The target is a GDSL-type esterase/lipase family protein from Clostridium ljungdahlii: MFRDSLTDIGQWNELLNNPYILNRGISGDNTSGALNRLSEVIKLKPRKIFIMIGINDIGKGLSTNEITKNYSKILGRIKKDLPNTIIYVESVLPINKDLFKTNTSEKQIIDLNISLNKLCKSLSVQYIDLYHLFTLPNENKLSYKYTVSGLHINGDGYRVWRDALKPYLQ

The starting binder is a nanobody, numbered sequentially along its chain: QVQLQESGGGLVQPGGSLRLSCAASGDLSGLSQSGWYRQSPGKQRELVATILSSGGTVHVYSVKGRFTISRENAKNAWYLQMNSLKPEDTGVYYCHAAQAGEPASWGQGTQVTVSS

Predicted complex (target, then binder):
Amino acid sequence: MFRDSLTDIGQWNELLNNPYILNRGISGDNTSGALNRLSEVIKLKPRKIFIMIGINDIGKGLSTNEITKNYSKILGRIKKDLPNTIIYVESVLPINKDLFKTNTSEKQIIDLNISLNKLCKSLSVQYIDLYHLFTLPNENKLSYKYTVSGLHINGDGYRVWRDALKPYLQ
Amino acid sequence: QVQLQESGGGLVQPGGSLRLSCAASGDLSGLSQSGWYRQSPGKQRELVATILSSGGTVHVYSVKGRFTISRENAKNAWYLQMNSLKPEDTGVYYCHAAQAGEPASWGQGTQVTVSS
């Protein structure tokens, strides 16, 4: 299951050796949309599931607690229905508000990532901190090197992301 | 807070090697990244390599195959072995530590100079 903000996720299917469905959904992926489509992912019986969702939930005004509760439902459903599947939760990436007009704050993303890390620990789900790979030094801002839009990751950012996931794909 | 101190920089000829060391102290629980950044003259500080909490490593393309990052948990230290050095590798190298919910921690930097 892939983050919905990356339109070139097609390469992820080849990289992961198995298709993942939860990529781009209706109105952009959020935790509610992921819950609604989860049966489609479960039918594929993937060996590994990678989840990055939350930026659109924040944008729709959901609190960290509400988003974390939805994550708990998603992870609980996967663990129940696919007990042999390895689940990885990826941190929500930073944004660059110089380039991307939004009411979302960097603090909301940080708070969500803290909460997701704690949830993953409590559920024995692996958490991958990608956030700090993509920030500018000393800032909570997505590096200009990795984005044109301030939200979407460019080719240079994609390579960093791919390398960070490599240990989990073997 | 985490405190970081680099060592091992210096002057080296092209094709040479250096090993940088980062000694860390303070509350190291929950580190998600233990790594190295560099700042070349006239450029912004950029990632070189880092170790994720999984034990996996990320190296930027320009150093892949030449630089190797490693961590020694018992000593709270991580290292950057730099082989086949090029003049383009000249810069100030900073060790870096990150954990969720905290500002990143940085060392003071160590100069690496590769003479052409």
């Amino acid at each position: 299951m892939f983050r919905d903000s990356l339109t070139d996720i097609g390469q992820w299917n080849e990289l992961l050796n198995n298709p993942y469905i939860l990529n781009r959904g209706i109105s952009g992926d959020n935790t509610s949309g992921a819950l609604n489509r989860l049966s489609e992912v479960i039918k594929l019986k993937p060996r590994k599931i990678f989840i990055m969702i939350g930026i659109n939930d924040i944008g729709k005004g959901l609190s960290t607690n509400e988003i974390t509760k939805n994550y708990s439902k998603i992870l609980g459903r996967i663990k129940k229905d696919l007990p042999n599947t390895i689940i990885y939760v990826e941190s929500v990436l930073p944004i660059n508000k110089d380039l991307f007009k939004t009411n979302t704050s960097e603090k909301q993303i940080i708070d969500l990532n803290i909460s997701l890390n704690k949830l993953c620990k409590s559920l024995s789900v692996q958490y991958i901190d990608l956030y700090h790979l993509f920030t500018l030094p000393n800032e909570n801002k997505l590096s200009y090197k990795y984005t044109v839009s301030g939200l979407h990751i460019n080719g240079d950012g994609y390579r960093v992301w791919r390398d960070a996931l490599k240990p989990y794909l073997q | 807070q985490v405190q970081l101190q680099e060592s091992g920089g210096g002057l080296v000829q092209p094709g040479g090697s250096l090993r940088l060391s980062c000694a860390a102290s303070g509350d190291l629980s929950g580190l998600s990244q233990s790594g190295w950044y560099r700042q070349s003259p006239g450029k912004q500080r950029e990632l070189v390599a880092t170790i994720l909490s999984s034990g996996g490593t990320v190296h930027v393309y320009s150093v892949k195959g030449r630089f190797t990052i490693s961590r020694e948990n018992a000593k709270n230290a991580w290292y950057l072995q730099m082989n086949s050095l090029k003049p383009e590798d000249t810069g100030v190298y900073y060790c870096h530590a990150a954990q969720a919910g905290e500002p990143a921690s940085w060392g003071q930097g160590t100069q690496v100079t590769v003479s052409s």

The site spans helices bearing target H132, L133, A164 and Y168, a strand from Q126 to I128, and loops carrying D129 and P137 to N140. At the outset, binder S32 and Q33 in CDR1 hydrogen-bond to D129, while L52, S54 and V58 in CDR2 lie along the stretch from D163 to Y168. A98 in CDR3 meets H132, and the framework covers P137. All structures and outcomes here are computed, so they are plausible predictions that no measurement has verified.

With L52I/S54T, the binder is predicted to perform like the starting design, which remains the current lead. Both CDR2 replacements keep the old contacts: I52 rests on target A164, and the T54 hydroxyl still bonds to Y168. Binder V58 also reaches L133, to no evident benefit.

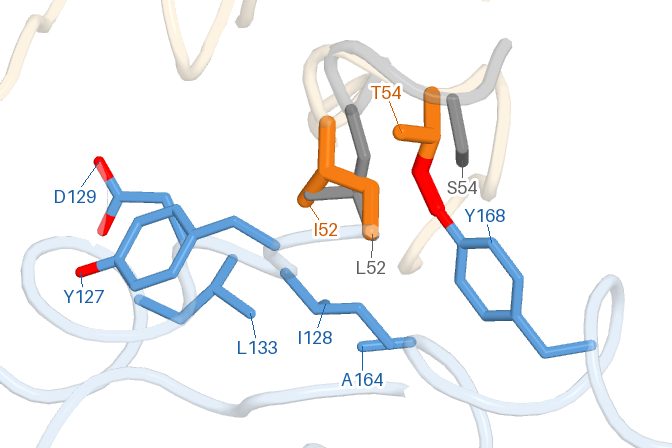
L52I/S54T near target L133, A164 and Y168, with old side chains gray, new ones orange and target residues blue. These views use one predicted model apiece and draw its polar contacts as dashes; the discussion ignores those that don't recur across predictions.

In the T50I/G56S mutant, predicted recognition is far poorer than in the current lead. These CDR2 positions originally only graze target L133 and P167, respectively. The mutant has no reliable pose, so its contacts cannot show which mutation is responsible.

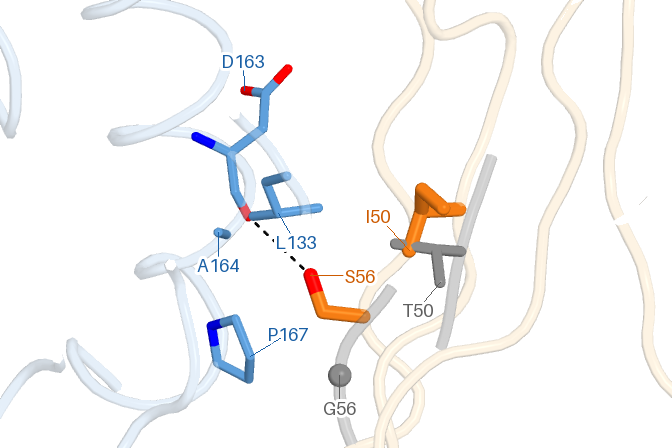
T50I/G56S with target L133, D163, A164 and P167.

Following T57W, the binder is expected to bind much less tightly. T57 in CDR2 sits at the fringe of target D163 and P167, and with tryptophan there the complex cannot be modelled with confidence. The large indole may be hard to accommodate at this edge.

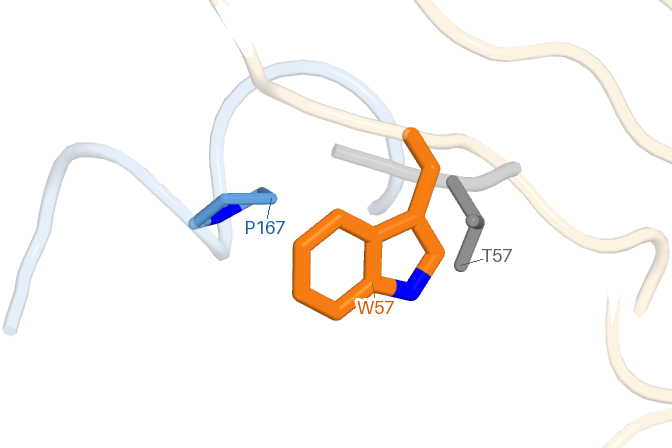
T57W beside target P167.

S32T/Q33N strengthens predicted binding, and this mutant becomes the current lead. In CDR1, T32 retains serine's hydrogen bond to target D129. The shorter N33 keeps the bond to the D129 backbone but packs on that residue instead of H132 and L133. Binder L52 now meets Y168, and A100 meets I114. Compact polar groups may fit D129 more closely, although neither mutation can be credited alone.

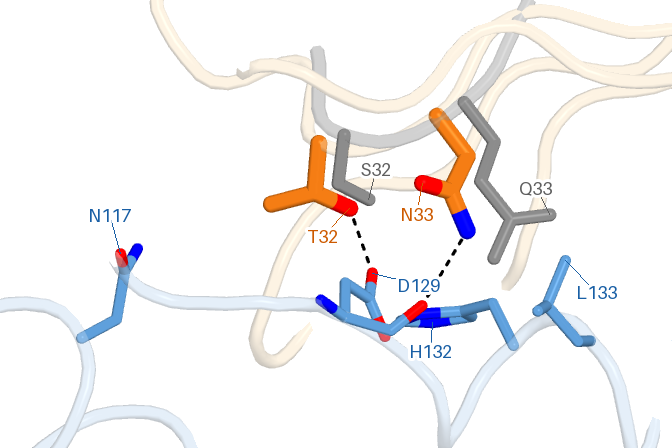
S32T/Q33N around target D129, H132 and L133.

The L52R/V58P mutant is computed to fall far short of the current lead. Binder L52 had lain against target Y168, and V58 against D163 and A164, but no credible pose remains. Arginine brings charge to a largely nonpolar patch and proline constrains the CDR2 backbone; either could be disruptive.

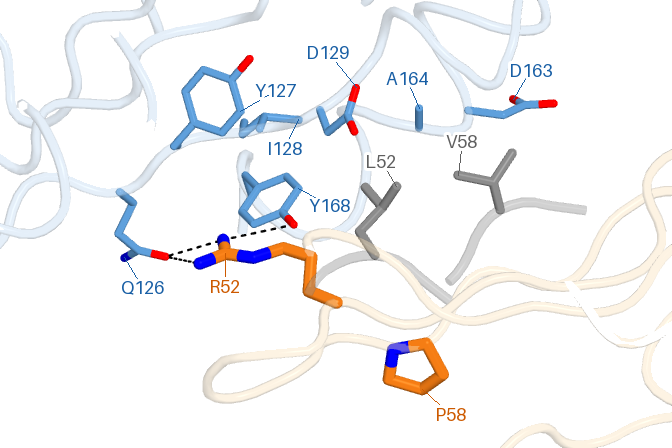
L52R/V58P with target I128, D163, A164 and Y168.

With T50D/V58A, modelled recognition is again much poorer, and the binder's placement is uncertain. In the current lead, T50 touches target L133 and V58 covers D163 and A164. A carboxylate beside leucine could be costly to desolvate, while alanine offers less packing surface than valine.

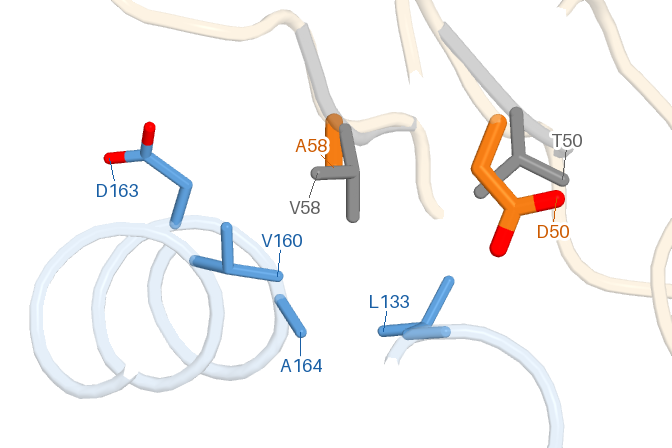
T50D/V58A, laid onto the earlier pose, with target L133, D163 and A164.

After G56A/G101I, the binder is expected to hold the target less tightly. Both glycines make only glancing contact, whereas A56 in CDR2 presses on target P167 and Y168, and I101 in CDR3 on I114. Binder A100, however, loses I114. The added packing may come at the expense of loop shapes that glycine permits.

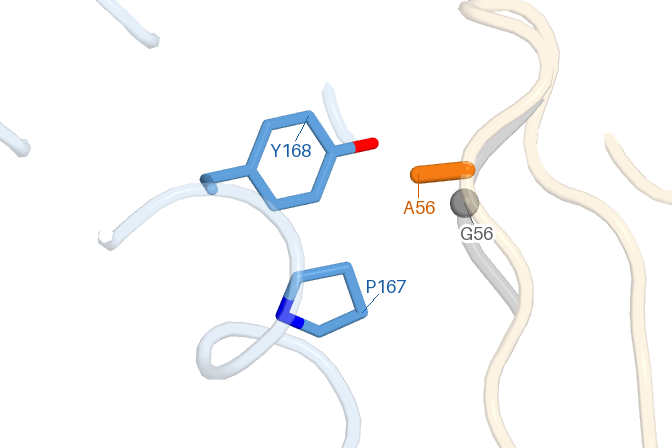
G56A beside target P167 and Y168.

L52F/T57K improves predicted binding and is carried forward in the current lead. Where leucine reached only target Y168, F52 lies against I128, D129, L133, A164 and Y168, and framework L47 gains contact with L133. K57 stays peripheral, just brushing P167. An aromatic ring filling this mostly hydrophobic patch is the likelier explanation, but the pair does not isolate it.

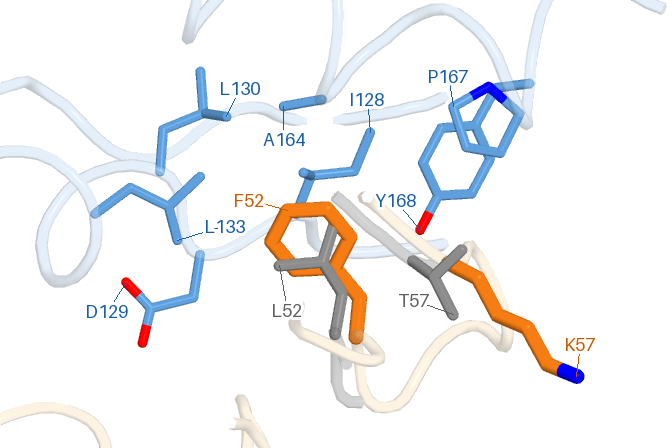
L52F/T57K with target I128, D129, L133, A164, P167 and Y168.

The S54D mutant is predicted to outperform the current lead and takes its place. Like serine, D54 packs on target Y168 and hydrogen-bonds to it, but it also extends to Q126. A carboxylate is a good acceptor for a tyrosine hydroxyl, which may help offset the loss of a bond between the binder's G56 backbone and Y168.

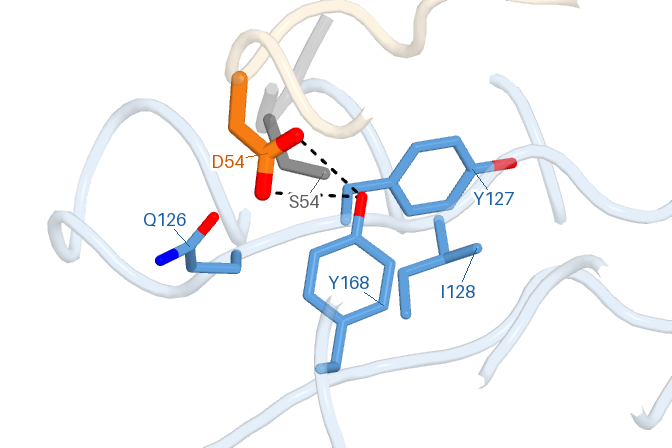
S54D with target Q126 and Y168.

In the K57S/A104V mutant, computed recognition is poorer than in the current lead. Position 57 remains marginal, while V104 in CDR3 packs on target H132, which alanine only skimmed. The binder's E102 backbone loses its hydrogen bond to H132, although the S29 backbone gains one to K121. Valine may unsettle the way CDR3 meets the histidine, but K57S could also contribute.

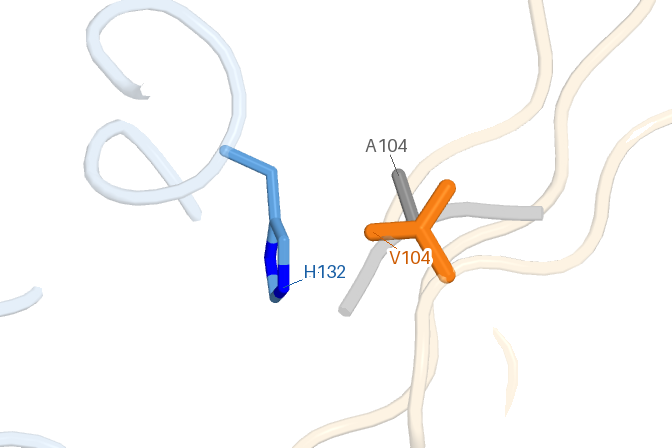
A104V beside target H132.

Following V58I/H59F, the binder is expected to bind less tightly. I58 keeps target A164 and exchanges D163 for L133 and P167, while binder L47 loses L133. F59 finds no lasting partner, where histidine had grazed D163. Extra hydrophobic bulk in this part of CDR2 seems to redistribute contacts without improving the fit.

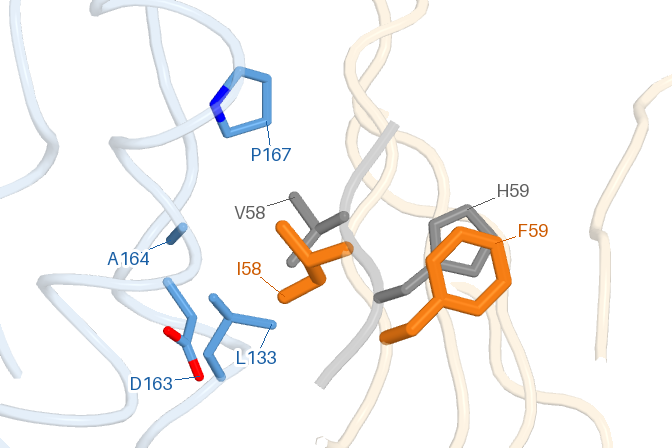
V58I/H59F with target L133, D163, A164 and P167.

D54Y greatly weakens predicted binding. Tyrosine still touches target Q126 but gives up both the packing and the hydrogen bond that aspartate made with Y168. Since serine, threonine and aspartate all make that bond, the position appears to need a short polar side chain.

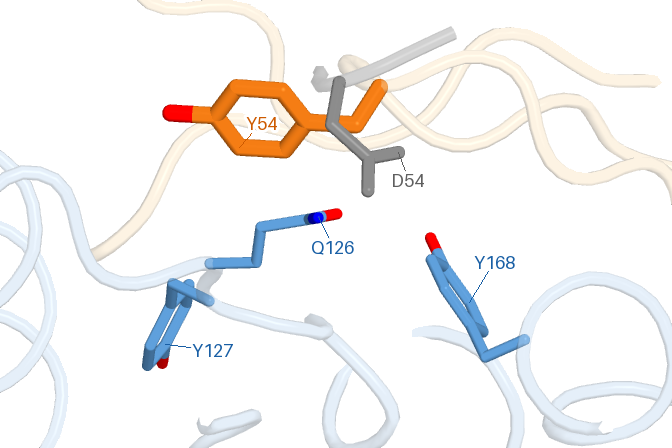
D54Y with target Q126 and Y168.

With T32R/G101Y, the binder is computed to perform far worse than the current lead and adopts no dependable pose. T32 had hydrogen-bonded to target D129, and G101 lay lightly against I110 and I114. Arginine might seem a natural partner for aspartate, but both replacements are much larger, and either may crowd the interface.

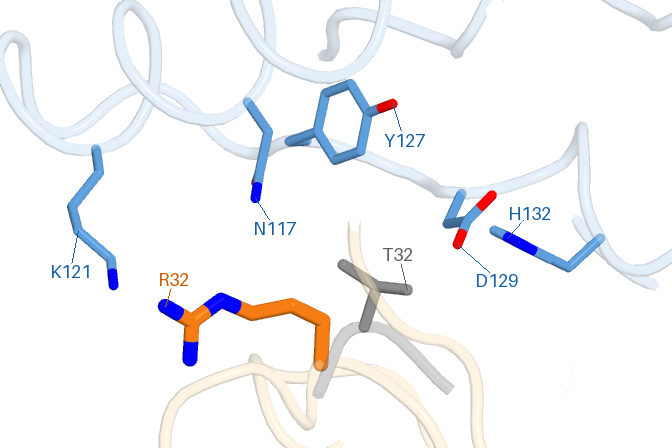
T32R, laid onto the earlier pose, with target K121, D129 and H132.

In the F52L/G56F mutant, predicted recognition is far poorer. L52 retains only target Y168 from the broad patch that phenylalanine covered. F56 packs on P167 and Y168, but binder N33 loses its packing on D129 and A100 loses I114. A ring at 56 apparently cannot stand in for one at 52, and may carry a cost of its own.

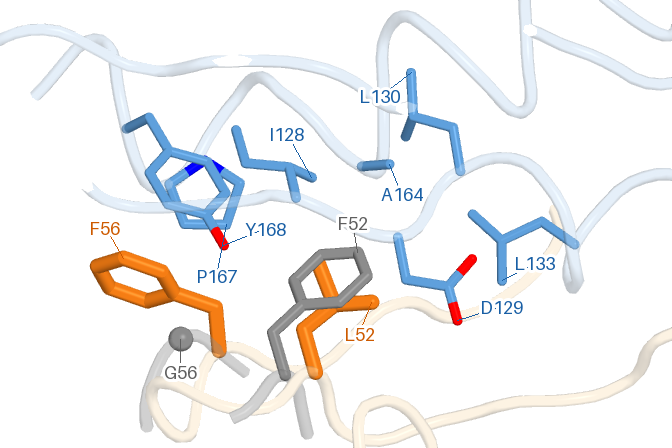
F52L/G56F with target I128, L133, A164, P167 and Y168.

After N33F/Q99K, much looser binding is expected. F33 spreads over target D129, H132 and L133 but cannot make asparagine's hydrogen bond to the D129 backbone. Position 99 in CDR3 only brushes H132 either way. The framework gains contacts, including a salt bridge from K64 to target D163, yet binder F52 loses L133 and V58 loses D163. The new ring may be competing with F52 for space.

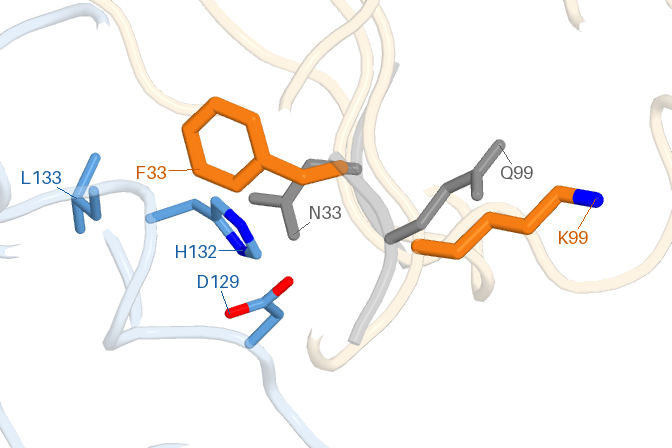
N33F/Q99K with target D129, H132 and L133.

F52A/G56H sharply weakens modelled binding and leaves the pose unresolved. Alanine removes the ring that spanned target I128, L133, A164 and Y168, while histidine adds bulk near P167. Lost hydrophobic packing is a plausible cause, though the two effects cannot be separated.

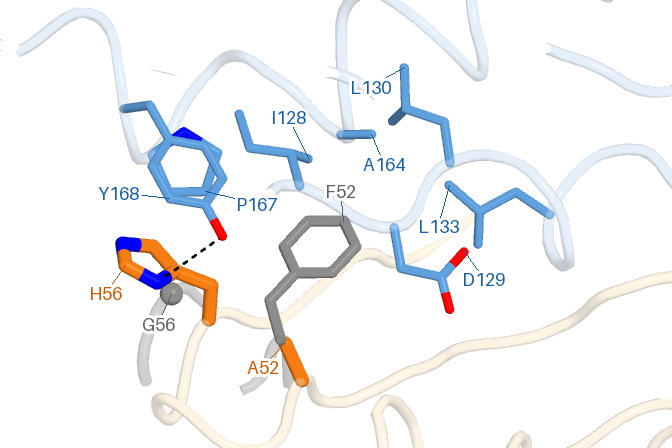
F52A/G56H with target I128, L133, A164, P167 and Y168.

The G56D/H59R mutant is predicted to trail the current lead by a wide margin. D56 makes no stable contact. R59 leaves histidine's place near target D163 to bond with the P167 backbone and pack on P167 and Y168. Binder Y61 takes over D163 and A164 from V58, suggesting that the binder has slid into a less favorable position.

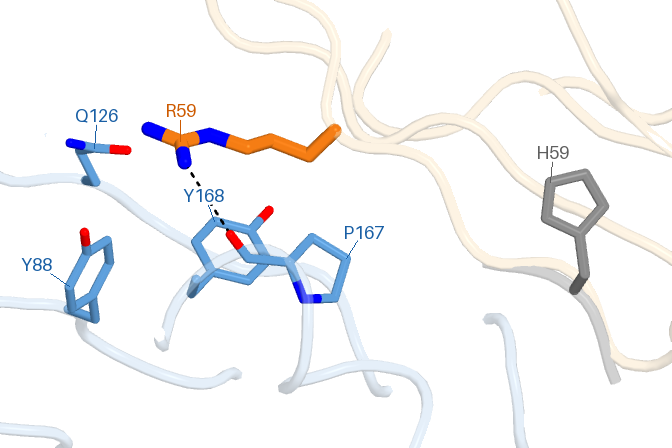
H59R, with the old binder laid onto the new pose, near target P167 and Y168.

With P103L, computed recognition improves, and the mutant becomes the current lead. Proline in CDR3 scarcely reached target N140, whereas leucine packs on E139, and framework W106 gains a hydrogen bond to the P137 backbone. A longer side chain and a freer backbone may let this part of the binder settle against the target loop.

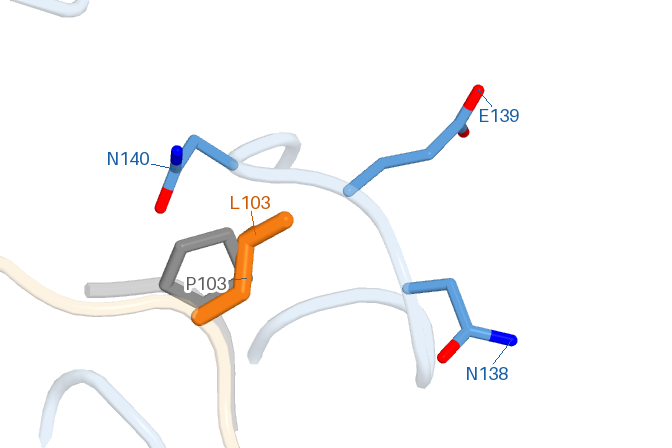
P103L with target N138, E139 and N140.

The best design overall carries S32T/Q33N/L52F/S54D/T57K/P103L and is predicted, with a confidently modelled interface, to bind far better than the starting nanobody: QVQLQESGGGLVQPGGSLRLSCAASGDLSGLTNSGWYRQSPGKQRELVATIFSDGGKVHVYSVKGRFTISRENAKNAWYLQMNSLKPEDTGVYYCHAAQAGELASWGQGTQVTVSS

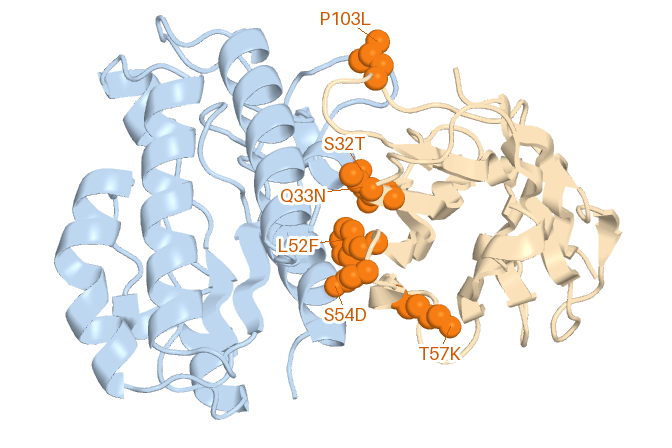
The final complex, with the target pale blue, the binder pale orange and the side chains that differ from the start as orange spheres.

For this target, the predictions favor an aromatic ring at binder position 52, covering the patch formed by target I128, L133, A164 and Y168. Beside it, position 54 is best served by a short hydrogen-bonding side chain directed at Y168, with aspartate preferred. Compact polar residues at 32 and 33 suit D129, and valine at 58 suits D163 and A164. Leucine at 103 extends the interface to E139. Binder L47 on L133, A98 and the E102 backbone on H132, A100 on I114 and N117, and R45 and W106 on P137 complete the main supporting contacts.

The clearest things to avoid are tyrosine at 54 and tryptophan at 57, each unfavorable on its own. The predictions also lean toward keeping G56, G101 and T50 and avoiding bulk at 32 and 33, though that evidence comes only from paired mutations. Added contacts deserve caution when they displace existing ones, particularly the packing of F52 and V58 or the hydrogen bonds to target D129, H132 and Y168.